# Mutating a minibinder against a Micromonospora CBM6 protein

The target was a CBM6 domain-containing protein from Micromonospora, possibly just one domain of it.

Target sequence: MVTSYEAESAANGLDNIRIFTCSGCSGQQKVGNIGRGMGTLRFNGVTARTGGSATVTIAYVNGESPRVGQVSVNGGPAITLTFPGTGGWSSVGTMVVTVALRPGPNTLTMFNPYSAAPDFDKITVSVR

Starting binder: MYYRVRVYDMDGNLLVSHRVDASDLGKSGLSRDEQILLVAERILSRYGLDPEKVQGILVRRKDD

The two are predicted to dock like this:
Amino acid sequence: MVTSYEAESAANGLDNIRIFTCSGCSGQQKVGNIGRGMGTLRFNGVTARTGGSATVTIAYVNGESPRVGQVSVNGGPAITLTFPGTGGWSSVGTMVVTVALRPGPNTLTMFNPYSAAPDFDKITVSVR
Amino acid sequence: MYYRVRVYDMDGNLLVSHRVDASDLGKSGLSRDEQILLVAERILSRYGLDPEKVQGILVRRKDD
Repeated sequence: MVTSYEAESAANGLDNIRIFTCSGCSGQQKVGNIGRGMGTLRFNGVTARTGGSATVTIAYVNGESPRVGQVSVNGGPAITLTFPGTGGWSSVGTMVVTVALRPGPNTLTMFNPYSAAPDFDKITVSVR
Repeated sequence: MYYRVRVYDMDGNLLVSHRVDASDLGKSGLSRDEQILLVAERILSRYGLDPEKVQGILVRRKDD
């Protein structure tokens, strides 16, 4: 089962973020202004039938040197990821990570209390 | 077109950089998201890498 969740979806927790036009992004939009002194993005309703290991592809945009993003699953300890540059602010890269999900709905929160995180387009979750 | 796949360990060190040509995926009708998942899995398998010991896999689509 492969399910996509758009970053700019009204179902998400969109706290002090900005939505930008992005020609290379899904739906031609992305969520930015994430990180130090800026917003946070929480994907809500990320659904798994059974708990366990899930593969998440994070579609992101970073037009400059590497940025750090923190990812918290269900409010748990942050996973620290380094997001290399994608070659432009409309160029999408993909970071594939493995996380543990609970059965039913889960949250994934993108943030960085220390510096700017990348912009986010969507996530795609592959669960059994 | 092709995918450039880079795999990073838990410390952020580059373990692998490998090219996967679209023709080598062997299936028609896959969405872009499904192709990305397939190439990531294929590279982990090719290099015997444990997904739980990898920080992340960067996949870039080229020549689009």

Nothing here was measured experimentally; all structures and binding effects are computational predictions.

## 1. Positions 37, 56 and 60

The first variant combined L to P at position 37, G to A at position 56 and R to I at position 60, and was predicted to bind more weakly than the starting design. Neither binder could be placed reliably on the target. Proline in the second helix may have disturbed the fold, but it was not separated from the two mutations in the third strand.

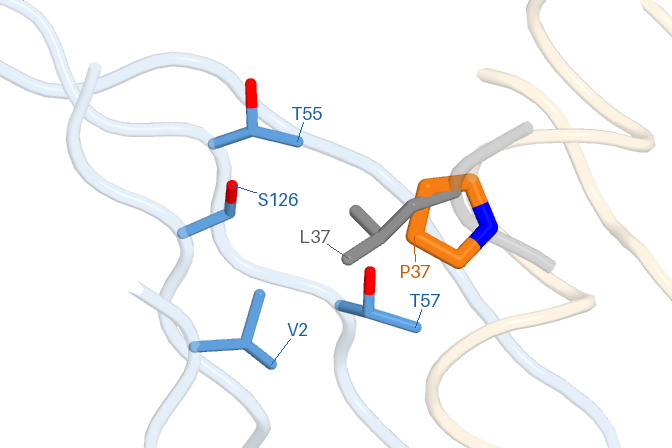
L to P at position 37 near target V2, T55, T57 and S126, with the old side chain gray, the new one orange and target residues blue. In every panel, a dashed line is a polar contact in that particular model; the text follows the consensus of the predictions, so the two can differ.

## 2. Position 59

V to E at position 59 likely made a poorer binder than the working design, which was still the starting sequence. Docking remained uncertain. Glutamate adds charge and suits a strand less well than valine, either of which might have mattered.

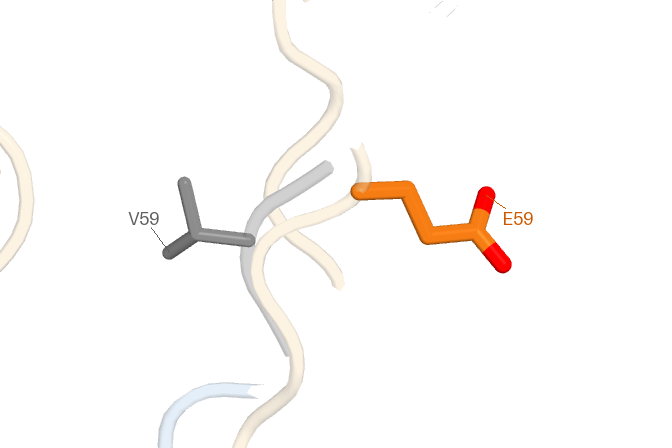
V to E at position 59, with the old binder overlaid on the new pose and no target residue near enough to draw.

## 3. Position 59

My guess from the prediction was that V to G at position 59 weakened binding. There were no dependable contacts to compare, though removing the side chain could have loosened the third strand.

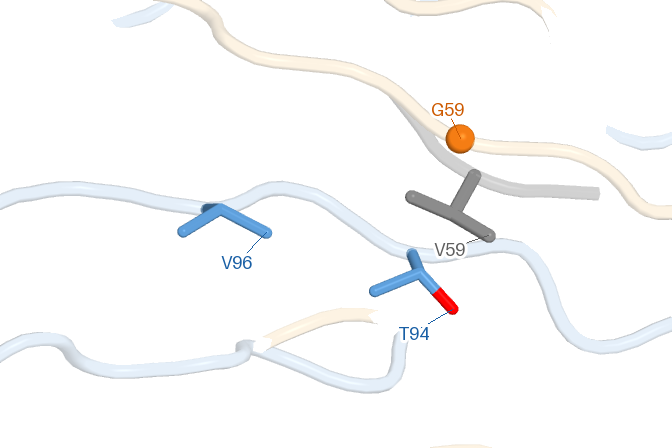
V to G at position 59, with target T94 and V96.

## 4. Positions 36, 37 and 55

Next came I to L at position 36, L to S at position 37 and Q to H at position 55, giving weaker predicted binding than the working design. With the helix and strand changed together and the binding mode unresolved, no single mutation could be blamed.

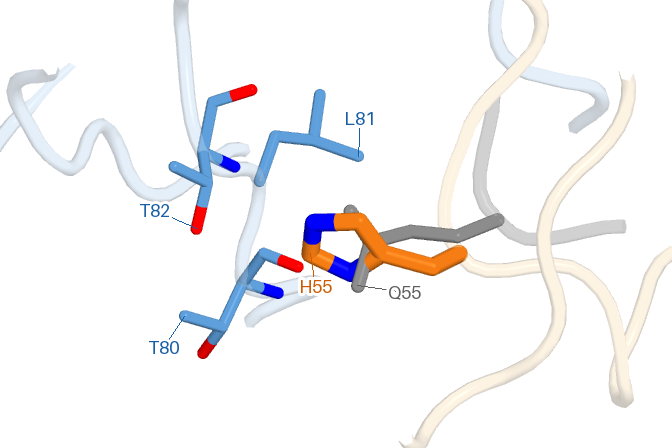
Q to H at position 55, with target T80, L81 and T82.

## 5. Position 60

R to N at position 60 left the binder likely on par with the working design. Trading a long, positive side chain for a short, neutral one did not settle the docking, and arginine stayed.

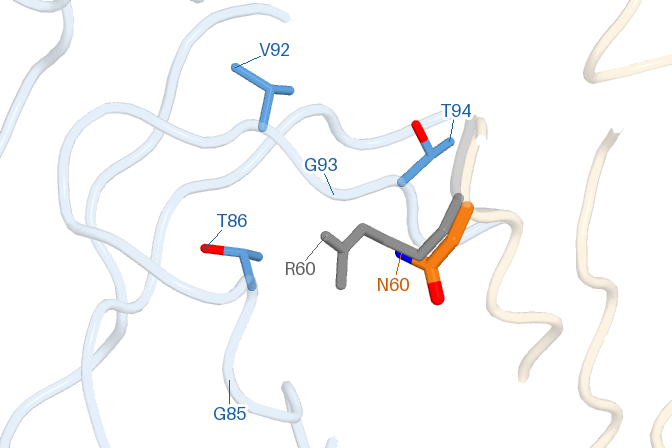
R to N at position 60, with target G85, T86, V92, G93 and T94.

## 6. Positions 37, 40 and 56

Together, L to H at position 37, A to Y at position 40 and G to K at position 56 were expected to weaken binding. The last two added considerable bulk, but without a trustworthy complex I could not say whether crowding was responsible.

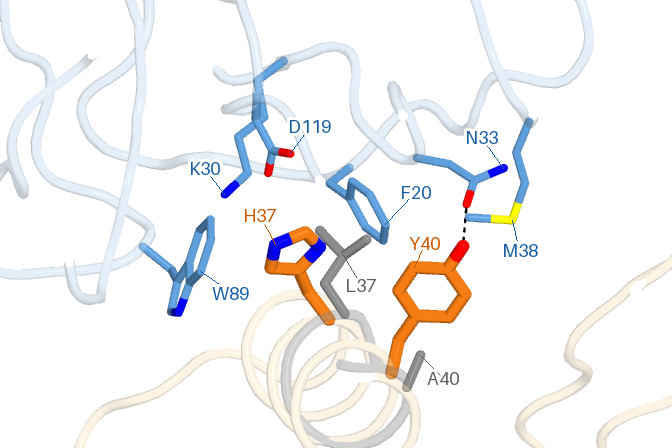
L to H at position 37 and A to Y at position 40, with the old binder overlaid on the new pose and target F20, K30, N33, M38, W89 and D119.

## 7. Position 40

With A to E at position 40, the binder was predicted to bind more weakly than the working design. This put a larger, charged side chain on the second helix, but the placement was too uncertain to reveal a cause.

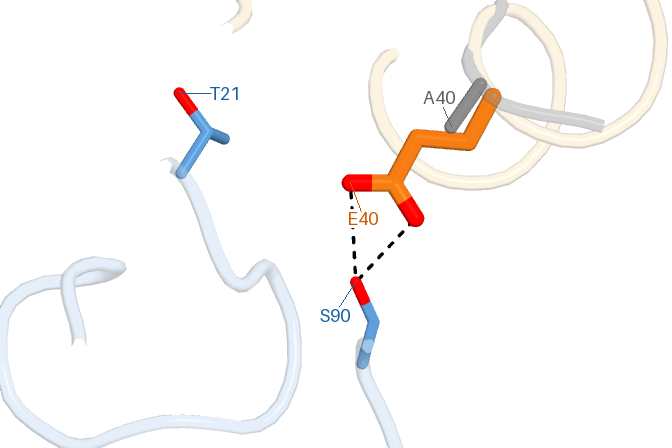
A to E at position 40, with the old binder overlaid on the new pose and target T21 and S90.

## 8. Position 55

Q to Y at position 55 likely gave a poorer binder than the working design. A rigid aromatic ring replaced a flexible amide in the third strand, again without any reliable contacts to explain the result.

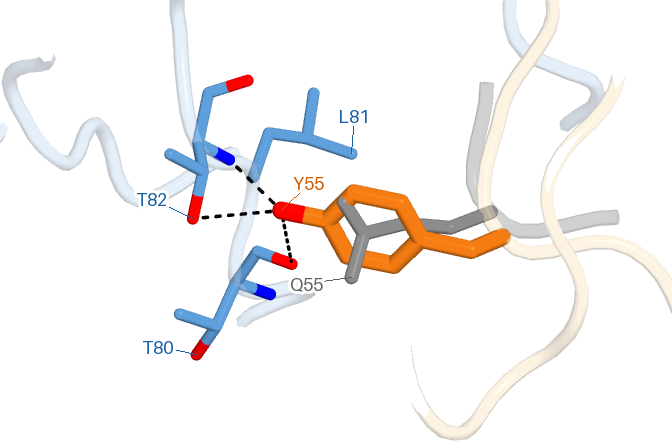
Q to Y at position 55, with target T80, L81 and T82.

## 9. Position 37

L to Q at position 37 was predicted to strengthen binding. For the first time, the binder had a well-defined place on the target. Its Q37 rested against target T55 and hydrogen bonded to target T57 and the backbone of T124.

This threonine-rich surface plausibly suited glutamine, which has a reach similar to leucine's but ends in an amide that can donate and accept hydrogen bonds. The variant became the working design.

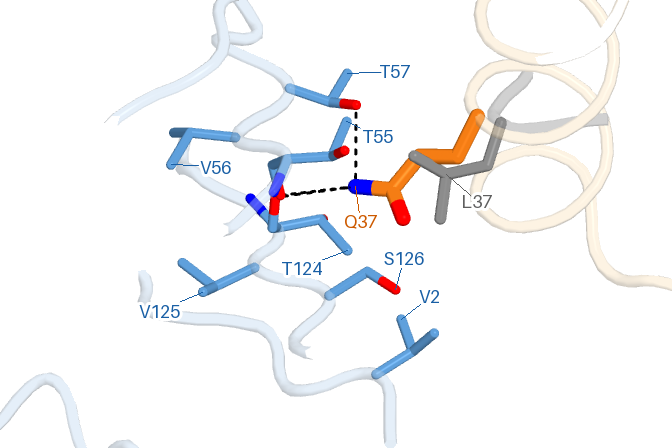
L to Q at position 37, with target residues including T55, T57 and T124.

## 10. Position 60

The variant with R to M at position 60 was computed to bind more strongly than the working design. Binder R60 had made no lasting target contact, whereas M60 lay against target T86, V92 and G93. Elsewhere, binder Y8 met target P84 and binder Q55 hydrogen bonded to the target T82 backbone, although Q37 lost its bond to target T124.

A long, nonpolar side chain probably covered this uncharged patch better than arginine or the short asparagine tried earlier. M60 was carried forward.

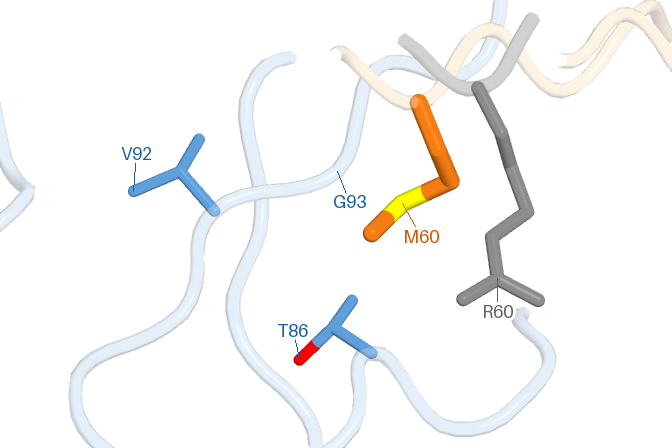
R to M at position 60, with target T86, V92 and G93.

## 11. Position 55

Q to F at position 55 likely made a far poorer binder than the working design. Binder Q55 had touched target L81 and hydrogen bonded to the backbone of target T80 and T82. With phenylalanine, the complex could no longer be modelled reliably.

The lost hydrogen bonds may have contributed, but given the earlier tyrosine result, I also suspected that a bulky ring fitted badly here.

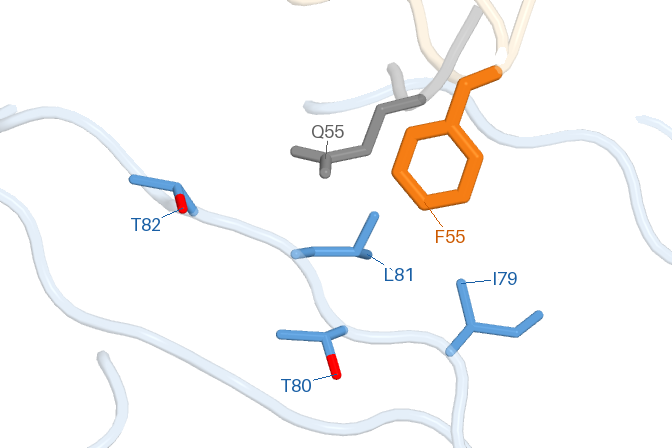
Q to F at position 55, with target I79, T80, L81 and T82.

## 12. Position 58

L to N at position 58 was expected to strengthen binding by a large margin. Binder L58 had simply leaned on target Y60 and P84. N58 kept the P84 contact, touched target M95, and hydrogen bonded to target Y60 and the backbone of T94. Binder Q37 also regained its bond to the target T124 backbone and binder E41 formed a salt bridge with target R128, while binder D33 lost a hydrogen bond to target S4.

Asparagine is close to leucine in size, so it probably filled the same space while satisfying polar groups that leucine could only cover. N58 joined the working design.

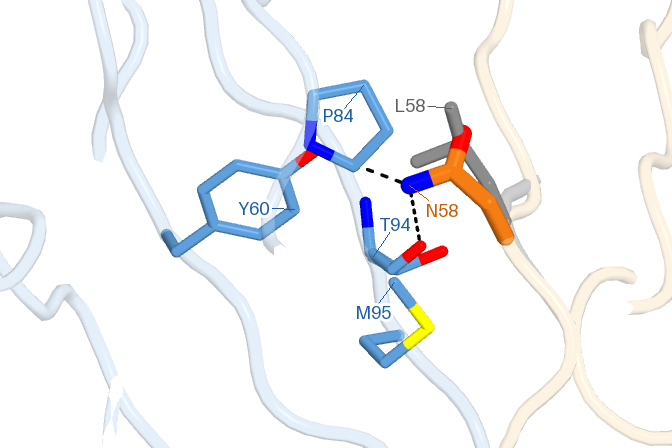
L to N at position 58, with target Y60, P84, T94 and M95.

## 13. Position 33

With D to T at position 33, predicted binding was weaker than for the working design. Both residues, in the second helix, touched target T124, but only aspartate formed a salt bridge with target K122. The binder also lost contacts from Q37 to the target T124 backbone, A40 to target V96 and E41 to target R128. I inferred that the charge pair helped seat the whole helix.

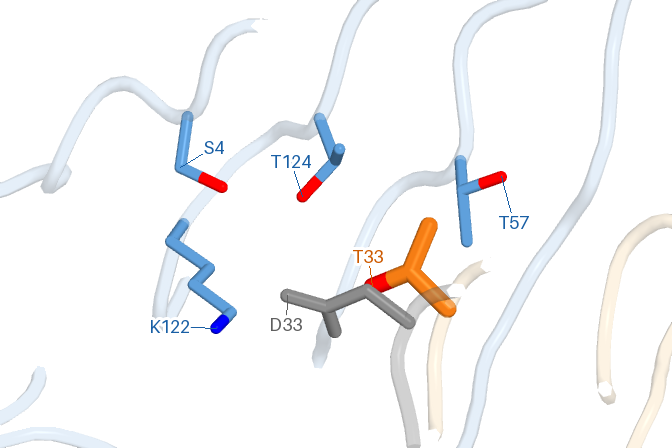
D to T at position 33, with target S4, T57, K122 and T124.

## 14. Position 40

A to V at position 40 likely gave a poorer binder than the working design. Alanine had nestled against target V96, which valine only grazed despite being larger. Binder D33 lost contact with target T124, and binder Q37 with target T55 and T57. Binder E52 did gain a hydrogen bond to target S53.

The branched side chain may have shifted the helix. Along with the glutamate result, this suggested that position 40 needed to stay small.

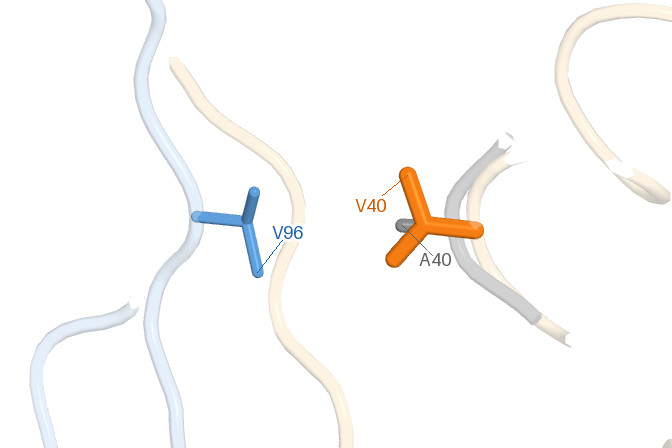
A to V at position 40, with target V96.

## 15. Position 59

My reading of the prediction was that V to T at position 59 greatly weakened binding. Both residues hydrogen bonded to target T94 through their backbone, so the contacts did not explain the drop. Threonine has nearly valine's shape, and its hydroxyl may have been unwelcome in a nonpolar setting.

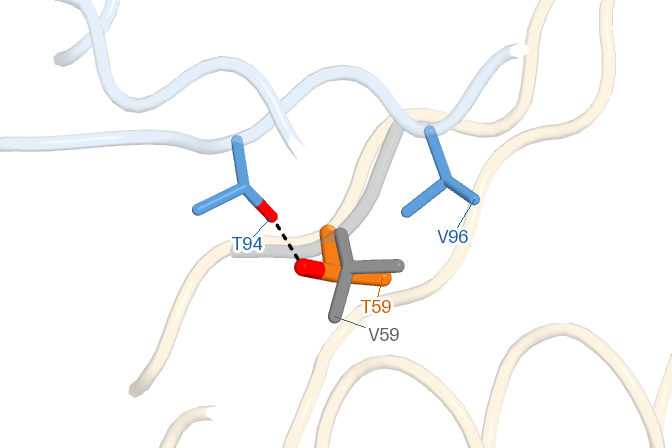
V to T at position 59, with target T94 and V96.

## 16. Position 52

With E to A at position 52, the binder was predicted to bind about as strongly as the working design. Neither side chain held a consistent target contact from this loop, which fitted the neutral result. Glutamate was retained.

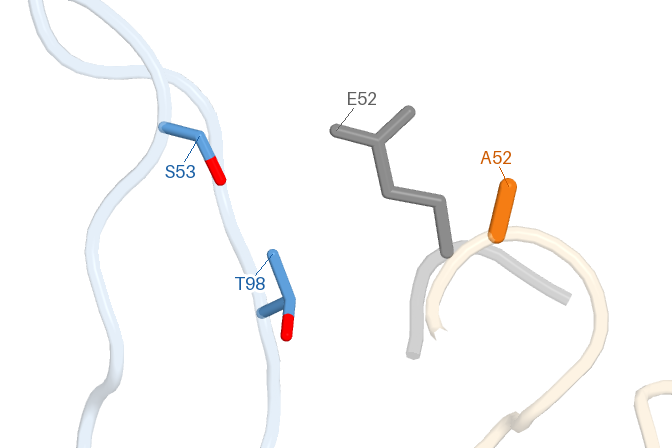
E to A at position 52, with target S53 and T98.

## 17. Position 59

V to L at position 59 likely made a far poorer binder than the working design. The backbone hydrogen bonds to target T94 again survived, leaving the cause unclear. Since glutamate, glycine, threonine and leucine all fared worse, valine's combination of compact, branched shape and nonpolar character may have been what supported this strand.

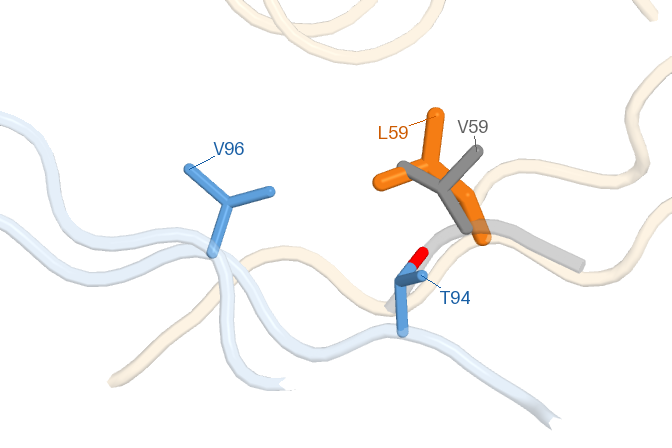
V to L at position 59, with target T94 and V96.

## 18. Position 60

M to D at position 60 was expected to weaken binding sharply. Methionine had covered target T86 and G93, while aspartate found no steady partner. A new hydrogen bond from binder D33 to target T124 did not compensate. A short, charged side chain probably could neither reach across this patch nor shed its water cheaply.

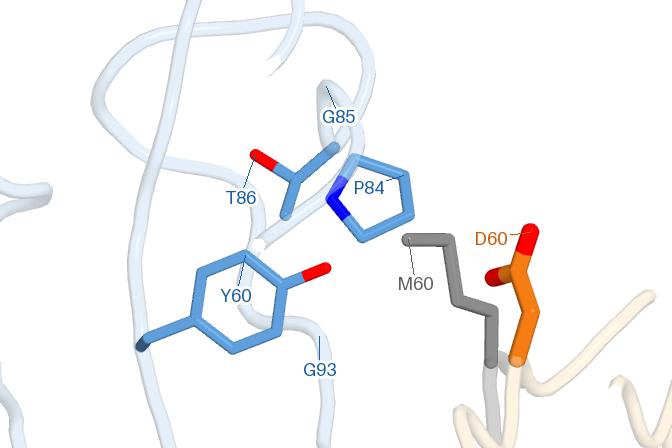
M to D at position 60, with target Y60, P84, G85, T86 and G93.

## 19. Positions 55, 56 and 57

This variant combined Q to L at position 55, G to A at position 56 and I to V at position 57, and was predicted to bind more strongly than the working design.

Binder L55 kept the contact with target L81 but gave up glutamine's hydrogen bond to the T80 backbone. Binder A56 sat against target M95, where glycine had only brushed M95, V96 and V97. Binder V57 preserved the backbone pairing with target V96. Elsewhere, binder E52 gained a hydrogen bond to target S53, while binder Q37 lost contact with target T55 and the T124 backbone.

Better nonpolar packing was a plausible explanation, but none of these mutations was tested alone. All three were kept.

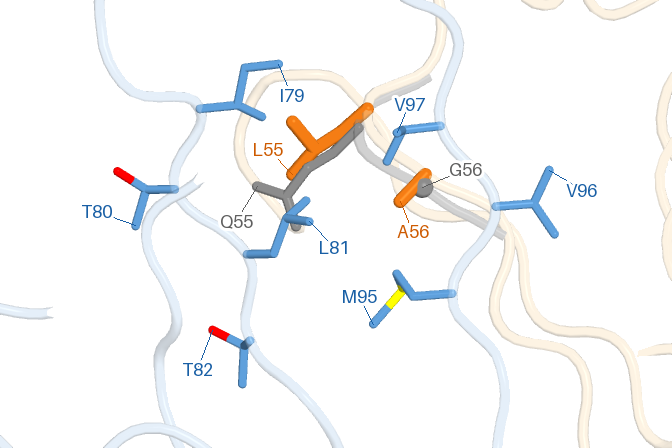
Q to L at position 55 and G to A at position 56, with target residues including T80, L81, M95, V96 and V97.

## What the predictions favored

The last variant was the best overall, with a confidently modelled interface and far stronger predicted binding than the start. It carried Q37, L55, A56, V57, N58 and M60.

Final binder: MYYRVRVYDMDGNLLVSHRVDASDLGKSGLSRDEQIQLVAERILSRYGLDPEKVLAVNVMRKDD

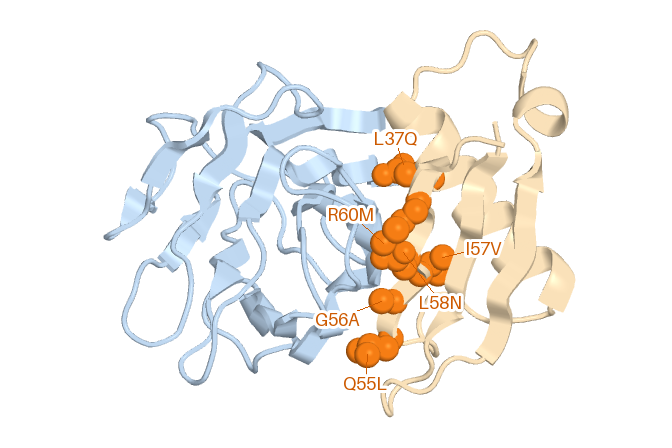
The final complex, with the target pale blue, the binder pale orange and side chains that differ from the start as orange spheres.

The predictions favored a binder strand paired with the target's, with the backbones of binder V57 and V59 bonding to target V96 and T94. Position 58 did best with a compact amide reaching target Y60 and the T94 backbone, position 59 with valine, and position 60 with a long, nonpolar side chain over target P84 and T86. Binder L55 against target L81 and A56 against target M95 were supported only as a group with V57.

On the helix, where binder I36 rested on target T94, the predictions favored a negative charge at position 33 facing target K122, glutamine at 37 bonding to target T57, and a small residue at 40 against target V96. They argued against aromatic rings at binder position 55, added bulk at 40, losing the charge at 33, aspartate at 60, and even conservative replacements for valine at 59.